The target is a bacterial GST N-terminal domain-containing protein.

Target sequence: MNKVLIGFLVLLAVAFNWKKFTADAQTPANISMAHGQQVVLYATDWCGYCARTRKYFKDNNIPFTEYDIEKSSEGREQYDQLNGKGVPLLVVNGEVIRGYNPNAIQQAMKKIN

Starting minibinder sequence: YFYLPYMFLARYAERRGRPPTDDEYDRVAAGFSRRISDRPDLSDEEMEREFDRFLDELDAAES

Predicted starting complex, target first:
């Protein structure tokens, strides 16, 4: 293997590890990719707007991952990294949506296609 | 804390002719969340009417 090819493979390994390192970061895009679903909901059990958001997803057959930020340390950590200041907080196709907002959800869902 | 849905924030601003202050936002967001927490079956139109009633009640309490 000549030294030019080895240097190229080393650069690829660094780039790959950089993506792995940033995948551990709590960005909206990383959260969407990590769950295999394109919708993540950060919520509580007692929140009326969160109940509306759950119903919206269920009525429209939109699969989603939910974290209760009062019960899940992982969910709370992600919520804090997203600069959460209330509930519900959503990540849809890497787009952060703050509050129950069907129009924003529909627009973000269109980015899948 | 609660994010007040944008449709209701817009309705508040329309009725009052101004956006809410931070304190008003927090009170409205929390108060309406409690009001609707046991009514997840309401349509968006019914929710809007319920929000208008909620604001009417707040206006009456503040007058």
């Amino acid at each position: 293997m000549n030294k030019v090819l080895i240097g190229f493979l080393v650069l690829l390994a660094v780039a790959f590890n950089w993506k792995k390192f940033t995948a551990d970061a709590q960005t909206p895009a990383n959260i969407s990719m990590a769950h295999g679903q394109q919708v993540v909901l950060y919520a509580t059990d007692w929140c009326g707007y969160c109940a509306r958001t759950r119903k919206y997803f269920k009525d429209n057959n939109i699969p989603f991952t939910e974290y209760d930020i009062e019960k899940s340390s992982e969910g709370r950590e992600q919520y804090d990294q997203l600069n959460g200041k209330g509930v519900p907080l959503l990540v849809v196709n890497g787009e952060v949506i703050r509050g129950y907002n069907p129009n924003a959800i529909q627009q973000a869902m269109k980015k899948i296609n | 804390y609660f994010y007040l849905p944008y449709m209701f924030l817009a309705r508040y601003a329309e009725r009052r002719g101004r956006p809410p202050t931070d304190d008003e936002y927090d009170r409205v967001a929390a108060g309406f969340s409690r009001r609707i927490s046991d009514r997840p079956d309401l349509s968006d139109e019914e929710m809007e009417r319920e929000f208008d009633r909620f604001l009417d009640e707040l206006d009456a309490a503040e007058s």

All structures and binding effects described here are computed, not measured.

## Mutant 1: F32W

Versus the reference (the best design so far, here the starting sequence), F32W is predicted to bind worse. F32, in the binder's second helix, rests against target Y49. The mutant cannot be placed reliably on the target, so its contacts are unknown, but the larger indole may not fit where the phenyl ring does. F32 stays.

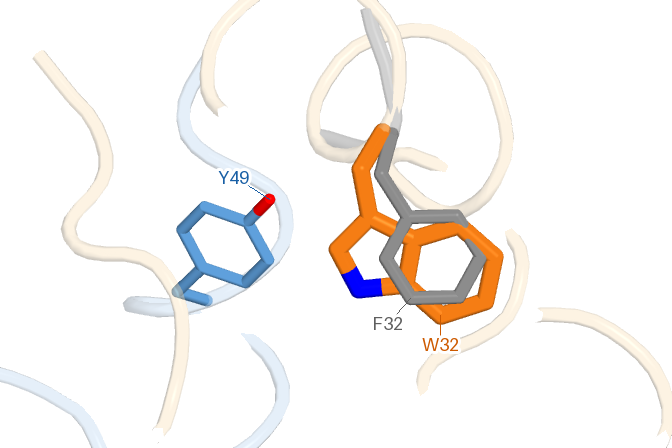
F32W overlaid on the reference pose near target Y49, with the old side chain gray, the new one orange and target residues blue. Dashes in these pictures mark polar contacts in a single prediction; the text goes by what most predictions agree on, which may be fewer bonds.

## Mutant 2: Y3D

For Y3D, the computed binding verdict is unfavorable. Binder Y3, in the N-terminal loop, lies against target K85, G86, V87, R98 and G99, hydrogen-bonding to R98 and to the backbone from K85 to V87. No dependable binding mode emerges for the mutant. A short, charged aspartate probably cannot cover this surface, and Y3 is retained.

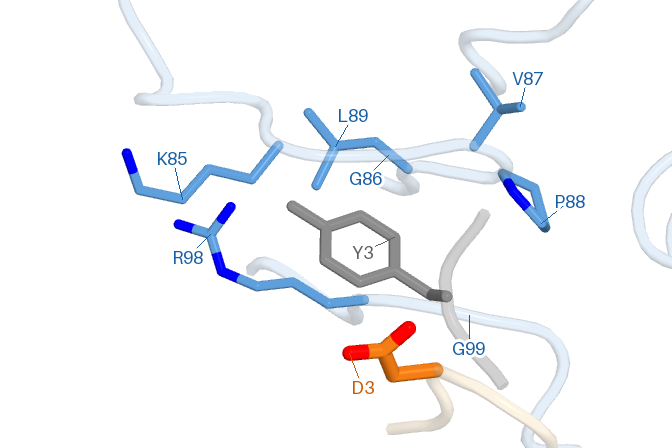
Y3D overlaid on the reference pose, with target K85 to L89, R98 and G99.

## Mutant 3: Y3F/S33A

With Y3F/S33A engineered in, the target is expected to find the binder a looser partner. Each replacement removes a hydroxyl, one from the loop tyrosine and one from S33 in helix 2, which hydrogen-bonds to the backbone of target G48. The mutant's placement is uncertain, and this comparison cannot separate the two effects. Neither replacement is kept.

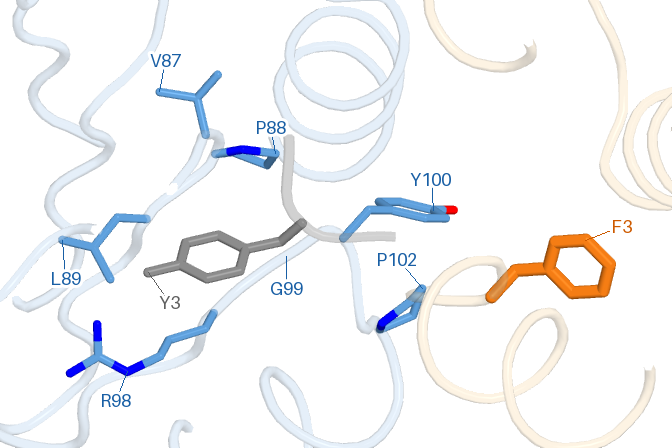
Y3F from the double mutant, overlaid on the reference pose near target V87 to L89 and R98 to Y100.

## Mutant 4: Y3F

According to the prediction, Y3F alone binds the target worse than the reference. Phenylalanine preserves the ring but cannot form side-chain hydrogen bonds. This suggests that the hydroxyl matters, although there is no trustworthy model of the mutant complex to confirm it. Tyrosine remains.

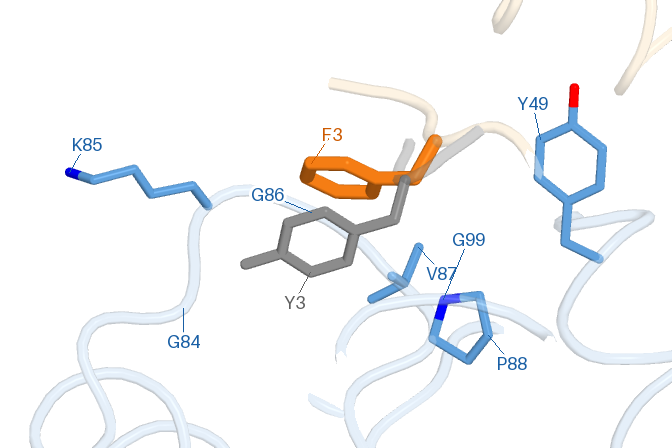
Y3F overlaid on the reference pose, with target Y49, G84 to P88 and G99.

## Mutant 5: F2Y

Carrying F2Y, the binder is expected to bind about as strongly as before. Binder F2 contacts target W46, C47, Y49 and V87. Tyrosine keeps all but V87, while binder Y3 loses its hydrogen bond to the target G86 backbone. The added hydroxyl finds no evident partner, and the reference is unchanged.

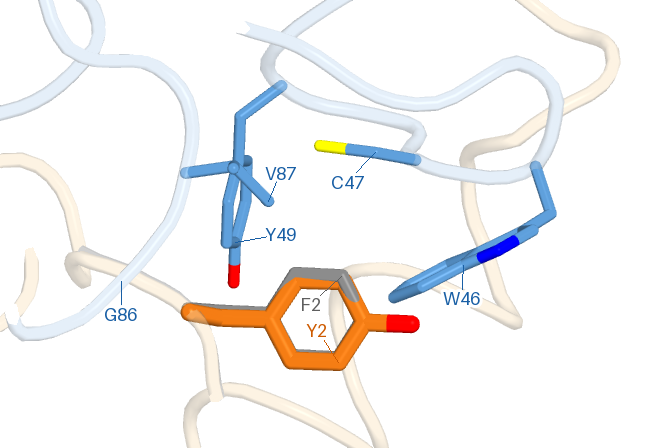
F2Y beside target W46, C47, Y49, G86 and V87.

## Mutant 6: S37H

Under S37H, predicted affinity for the target goes up. Binder S37, in the loop after helix 2, only grazes target W46 and G48, whereas histidine settles against W46. The imidazole plausibly offers the tryptophan a flat surface that serine is too small to supply. S37H joins the reference.

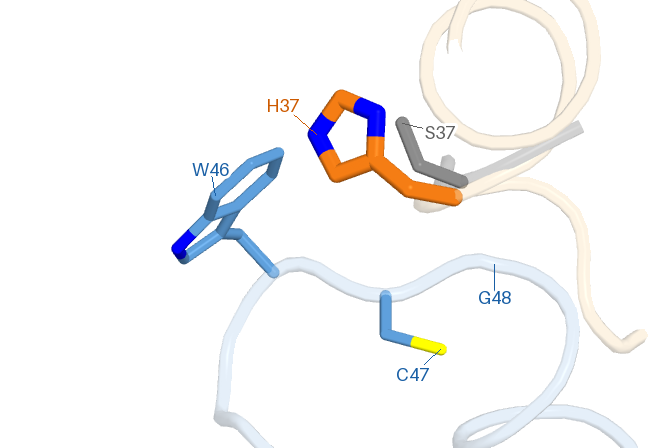
S37H beside target W46, C47 and G48.

## Mutant 7: L42Q

Against the updated reference, L42Q is modelled as binding about equally well. This binder loop residue hydrogen-bonds to target R52 through its backbone, which either side chain allows. Binder H37 gains contact with target G48 without clear benefit, and L42 is kept.

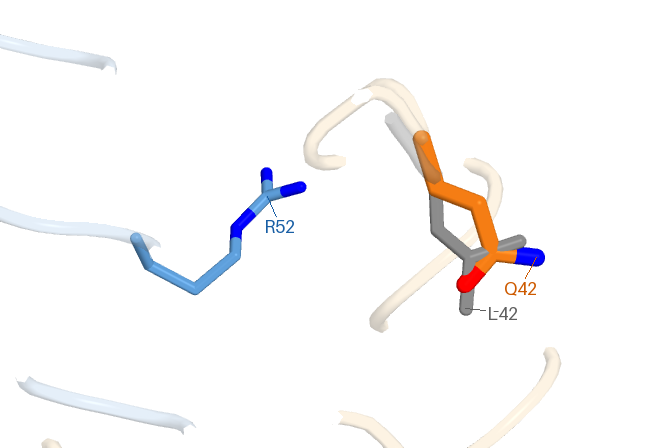
L42Q beside target R52.

## Mutant 8: M47F

For M47F, the predicted effect on binding is favorable. Binder M47, in helix 3, leans on target R52, and phenylalanine reaches target Y100 as well. An aromatic ring likely suits the flat faces of arginine and tyrosine. Elsewhere, binder H37 gains contact with target G48, and binder P40 meets target K55 while losing its backbone hydrogen bond to R52. M47F is carried forward.

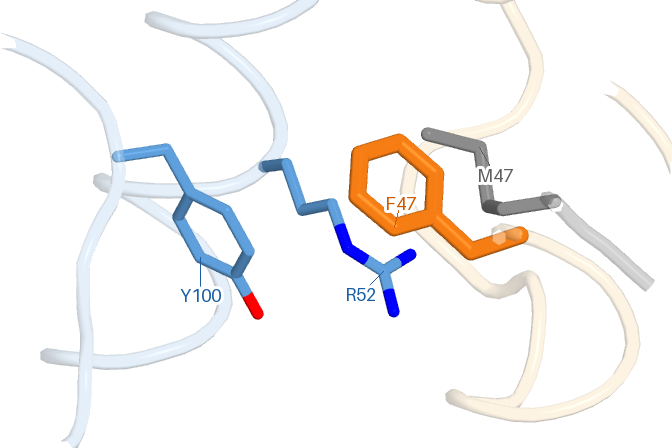
M47F beside target R52 and Y100.

## Mutant 9: F2D

If the binder receives F2D, it is predicted to bind about as strongly as the reference. F2 now touches target C47, Y49 and V87, and aspartate retains only Y49. Binder H37 also loses contact with target C47. These losses do not explain the neutral result, which suggests that the ring at position 2 is dispensable. F2D is not adopted.

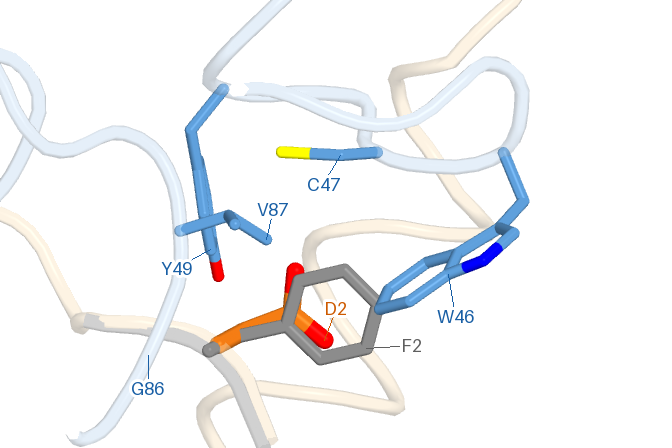
F2D beside target W46, C47, Y49, G86 and V87.

## Mutant 10: S33A

The prediction has S33A alone binding worse than the reference. Alanine keeps the contact and backbone hydrogen bond with target Y49 but loses the serine's bond to the target G48 backbone. Binder H37 also loses its hydrogen bond to the target D45 backbone and its contacts with C47 and G48, although binder F2 gains target W46. The hydroxyl may therefore help seat the following loop. S33 stays.

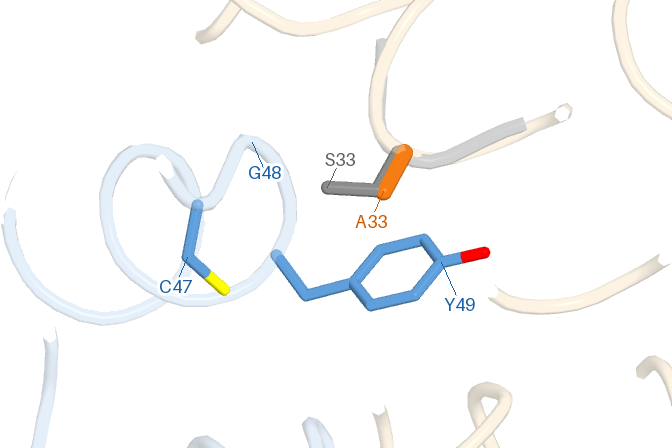
S33A beside target C47, G48 and Y49.

## Mutant 11: Y6P

With Y6P, the binder is expected to bind the target more strongly. Binder Y6, at the start of helix 1, has no persistent target contact, while proline sits against target N101. Proline is often well tolerated at the start of a helix and may also stiffen the junction with the N-terminal loop. Y6P enters the reference.

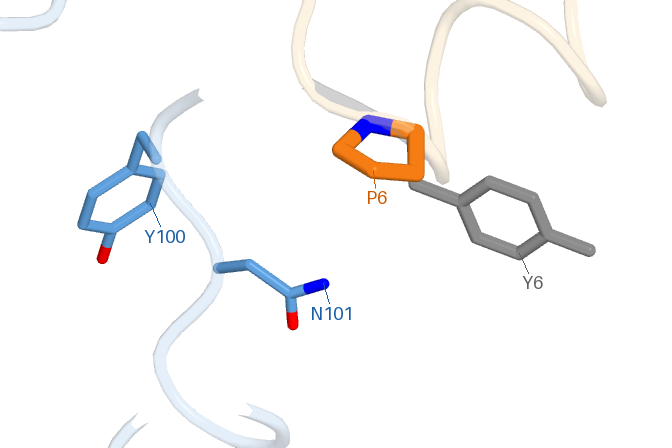
Y6P beside target Y100 and N101.

## Mutant 12: D41Y

Under D41Y, computed affinity holds roughly steady. Aspartate and tyrosine at this binder loop position both touch target K55, so neither the negative charge nor the ring appears to have an advantage. The reference keeps D41.

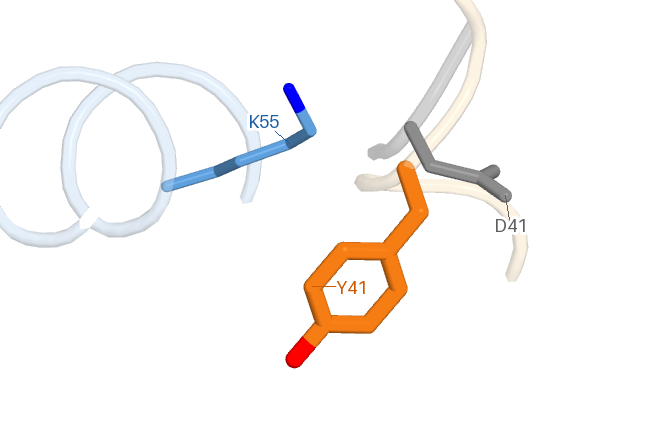
D41Y beside target K55.

## Mutant 13: F47D

Versus the reference, F47D is predicted to bind far worse. Aspartate forms a salt bridge with target R52 but no longer reaches target Y100. Binder H37 loses target C47 and G48, and binder P40 loses target A51, while binder F2 and I36 gain contacts. The ion pair apparently cannot repay the loss of nonpolar packing and the cost of desolvating a carboxylate. F47 is retained.

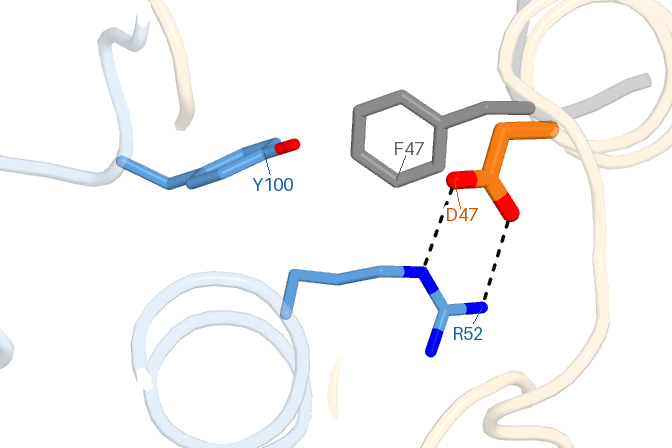
F47D beside target R52 and Y100.

## Mutant 14: I36M/F47E

For I36M/F47E, the computed verdict is strongly unfavorable. In the reference, binder I36 in helix 2 contacts target G48, and binder F47 contacts target R52 and Y100. The mutant has no reliable bound arrangement. An acid at position 47 is a plausible cause, given F47D, but I36M may contribute. Both are discarded.

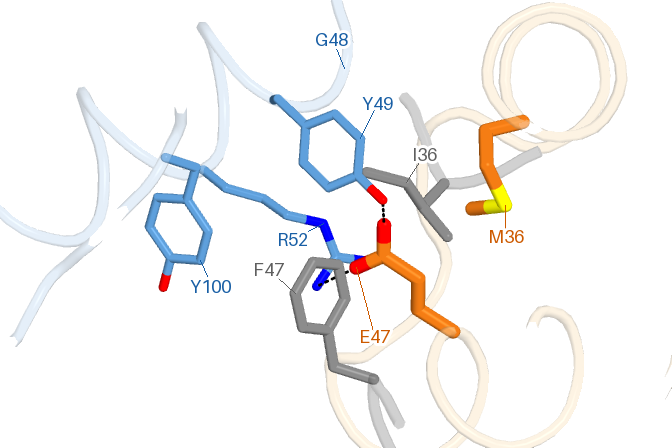
I36M/F47E with target G48, Y49, R52 and Y100.

## Mutant 15: R34D

With R34D built in, the target is expected to find the binder an essentially unchanged partner. Binder R34, in helix 2, merely brushes target W46, and aspartate makes no lasting contact. The position seems peripheral enough to tolerate charge reversal. R34 remains.

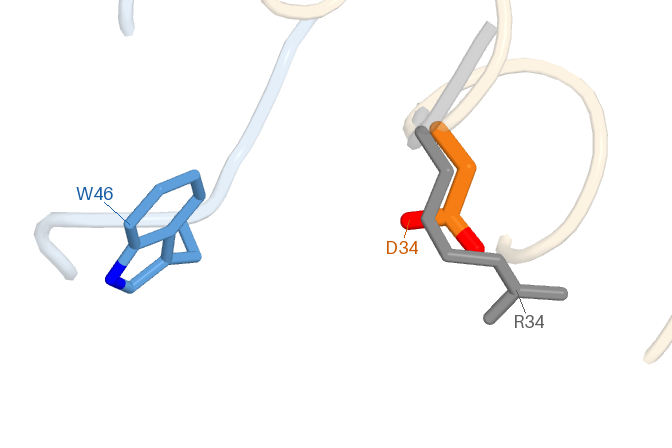
R34D near target W46.

## Mutant 16: L4F/H37Y

According to the prediction, L4F/H37Y binds far worse than the reference. Binder position 4 only skims target Y49 with either side chain. Y37, like H37, hydrogen-bonds to the target D45 backbone and lies against W46, C47 and G48. Binder P5 loses contact with target Y100, but the contacts hardly explain so large a drop, and neither replacement can be singled out. Both are dropped.

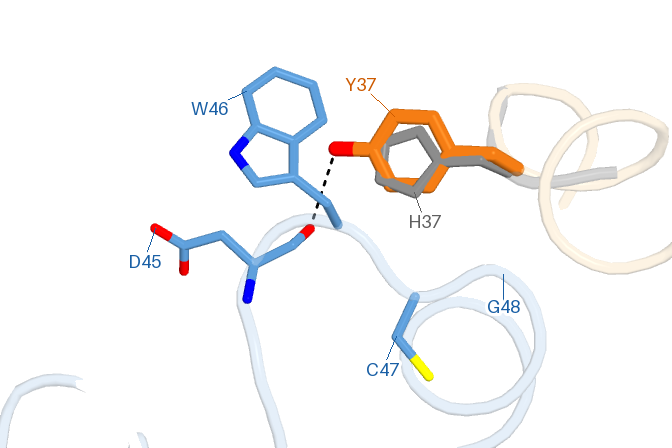
H37Y beside target D45, W46, C47 and G48.

## Mutant 17: Y1R/I36N

If given Y1R/I36N, the binder is predicted to bind less strongly. R1 preserves the backbone-to-backbone hydrogen bond with target V87, but N36 scarcely reaches target G48, which I36 rests against. Binder S33 loses its backbone bond to target Y49, and binder H37 loses target G48. Binder S43 gains a backbone bond to target R52, and binder F47 gains target Y49. Looser packing around G48 may be responsible, though neither replacement is tested alone. The reference stands.

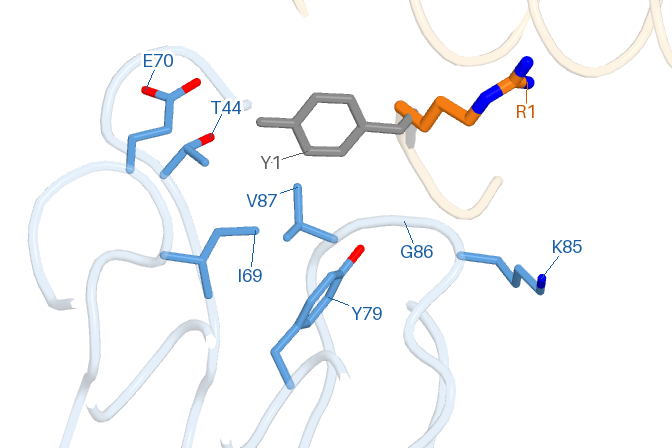
Y1R with target T44, I69, E70, Y79 and K85 to V87.

## Mutant 18: Y1M/D41Q

Under Y1M/D41Q, predicted affinity goes up sharply. Binder M1 makes the same backbone hydrogen bond to target V87 as Y1, and binder Q41 touches target K55 as D41 does. The contacts do not account for the gain, which cannot be assigned to either replacement alone. Both are carried forward.

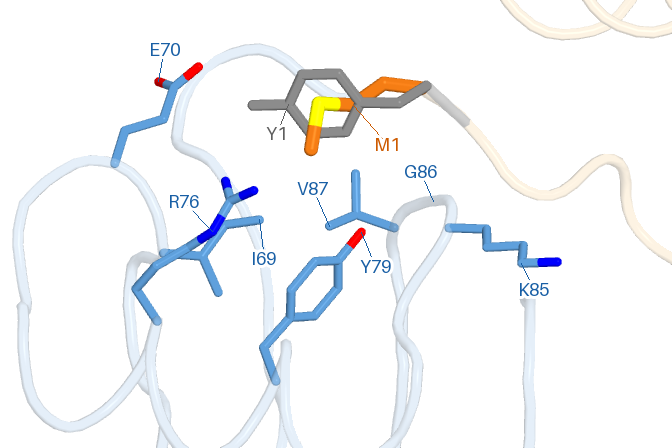
Y1M with target I69, E70, R76, Y79 and K85 to V87.

## Final design and target preferences

The best design in the series carries Y1M/Y6P/S37H/D41Q/M47F. It is predicted to bind far better than the starting sequence, with a confidently modelled interface.

Final sequence: MFYLPPMFLARYAERRGRPPTDDEYDRVAAGFSRRIHDRPQLSDEEFEREFDRFLDELDAAES

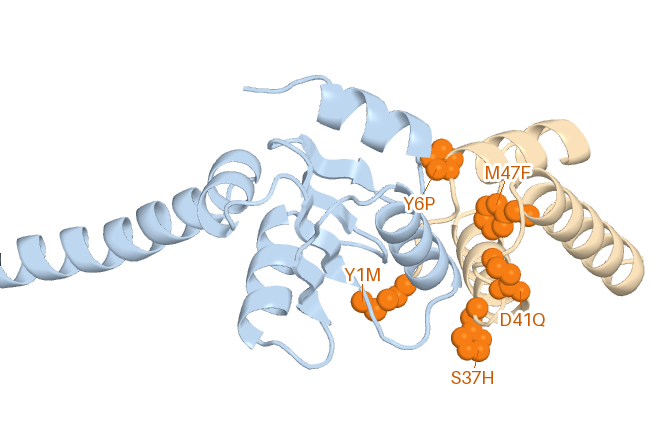
The final complex, with the target pale blue, the binder pale orange and side chains that differ from the start as orange spheres.

The predictions favor an N-terminal binder loop whose backbone pairs with target V87, with tyrosine at position 3 to hydrogen-bond to target R98 and the K85 backbone. In helix 2, they favor phenylalanine at 32 against target Y49 and serine at 33 for the target G48 backbone. Histidine at 37 against target W46, phenylalanine at 47 against target R52 and Y100, and proline at 6 beside target N101 each improve predicted binding. Methionine at 1 and glutamine at 41 are favored as a pair, while binder positions 2, 34 and 42 tolerate the replacements tried.

The predictions argue most strongly against an acidic residue at binder position 47, even with a salt bridge available, and against the L4F/H37Y combination. They also disfavor removing the hydroxyl at 3 or 33, enlarging 32 to tryptophan, and combining Y1R with I36N.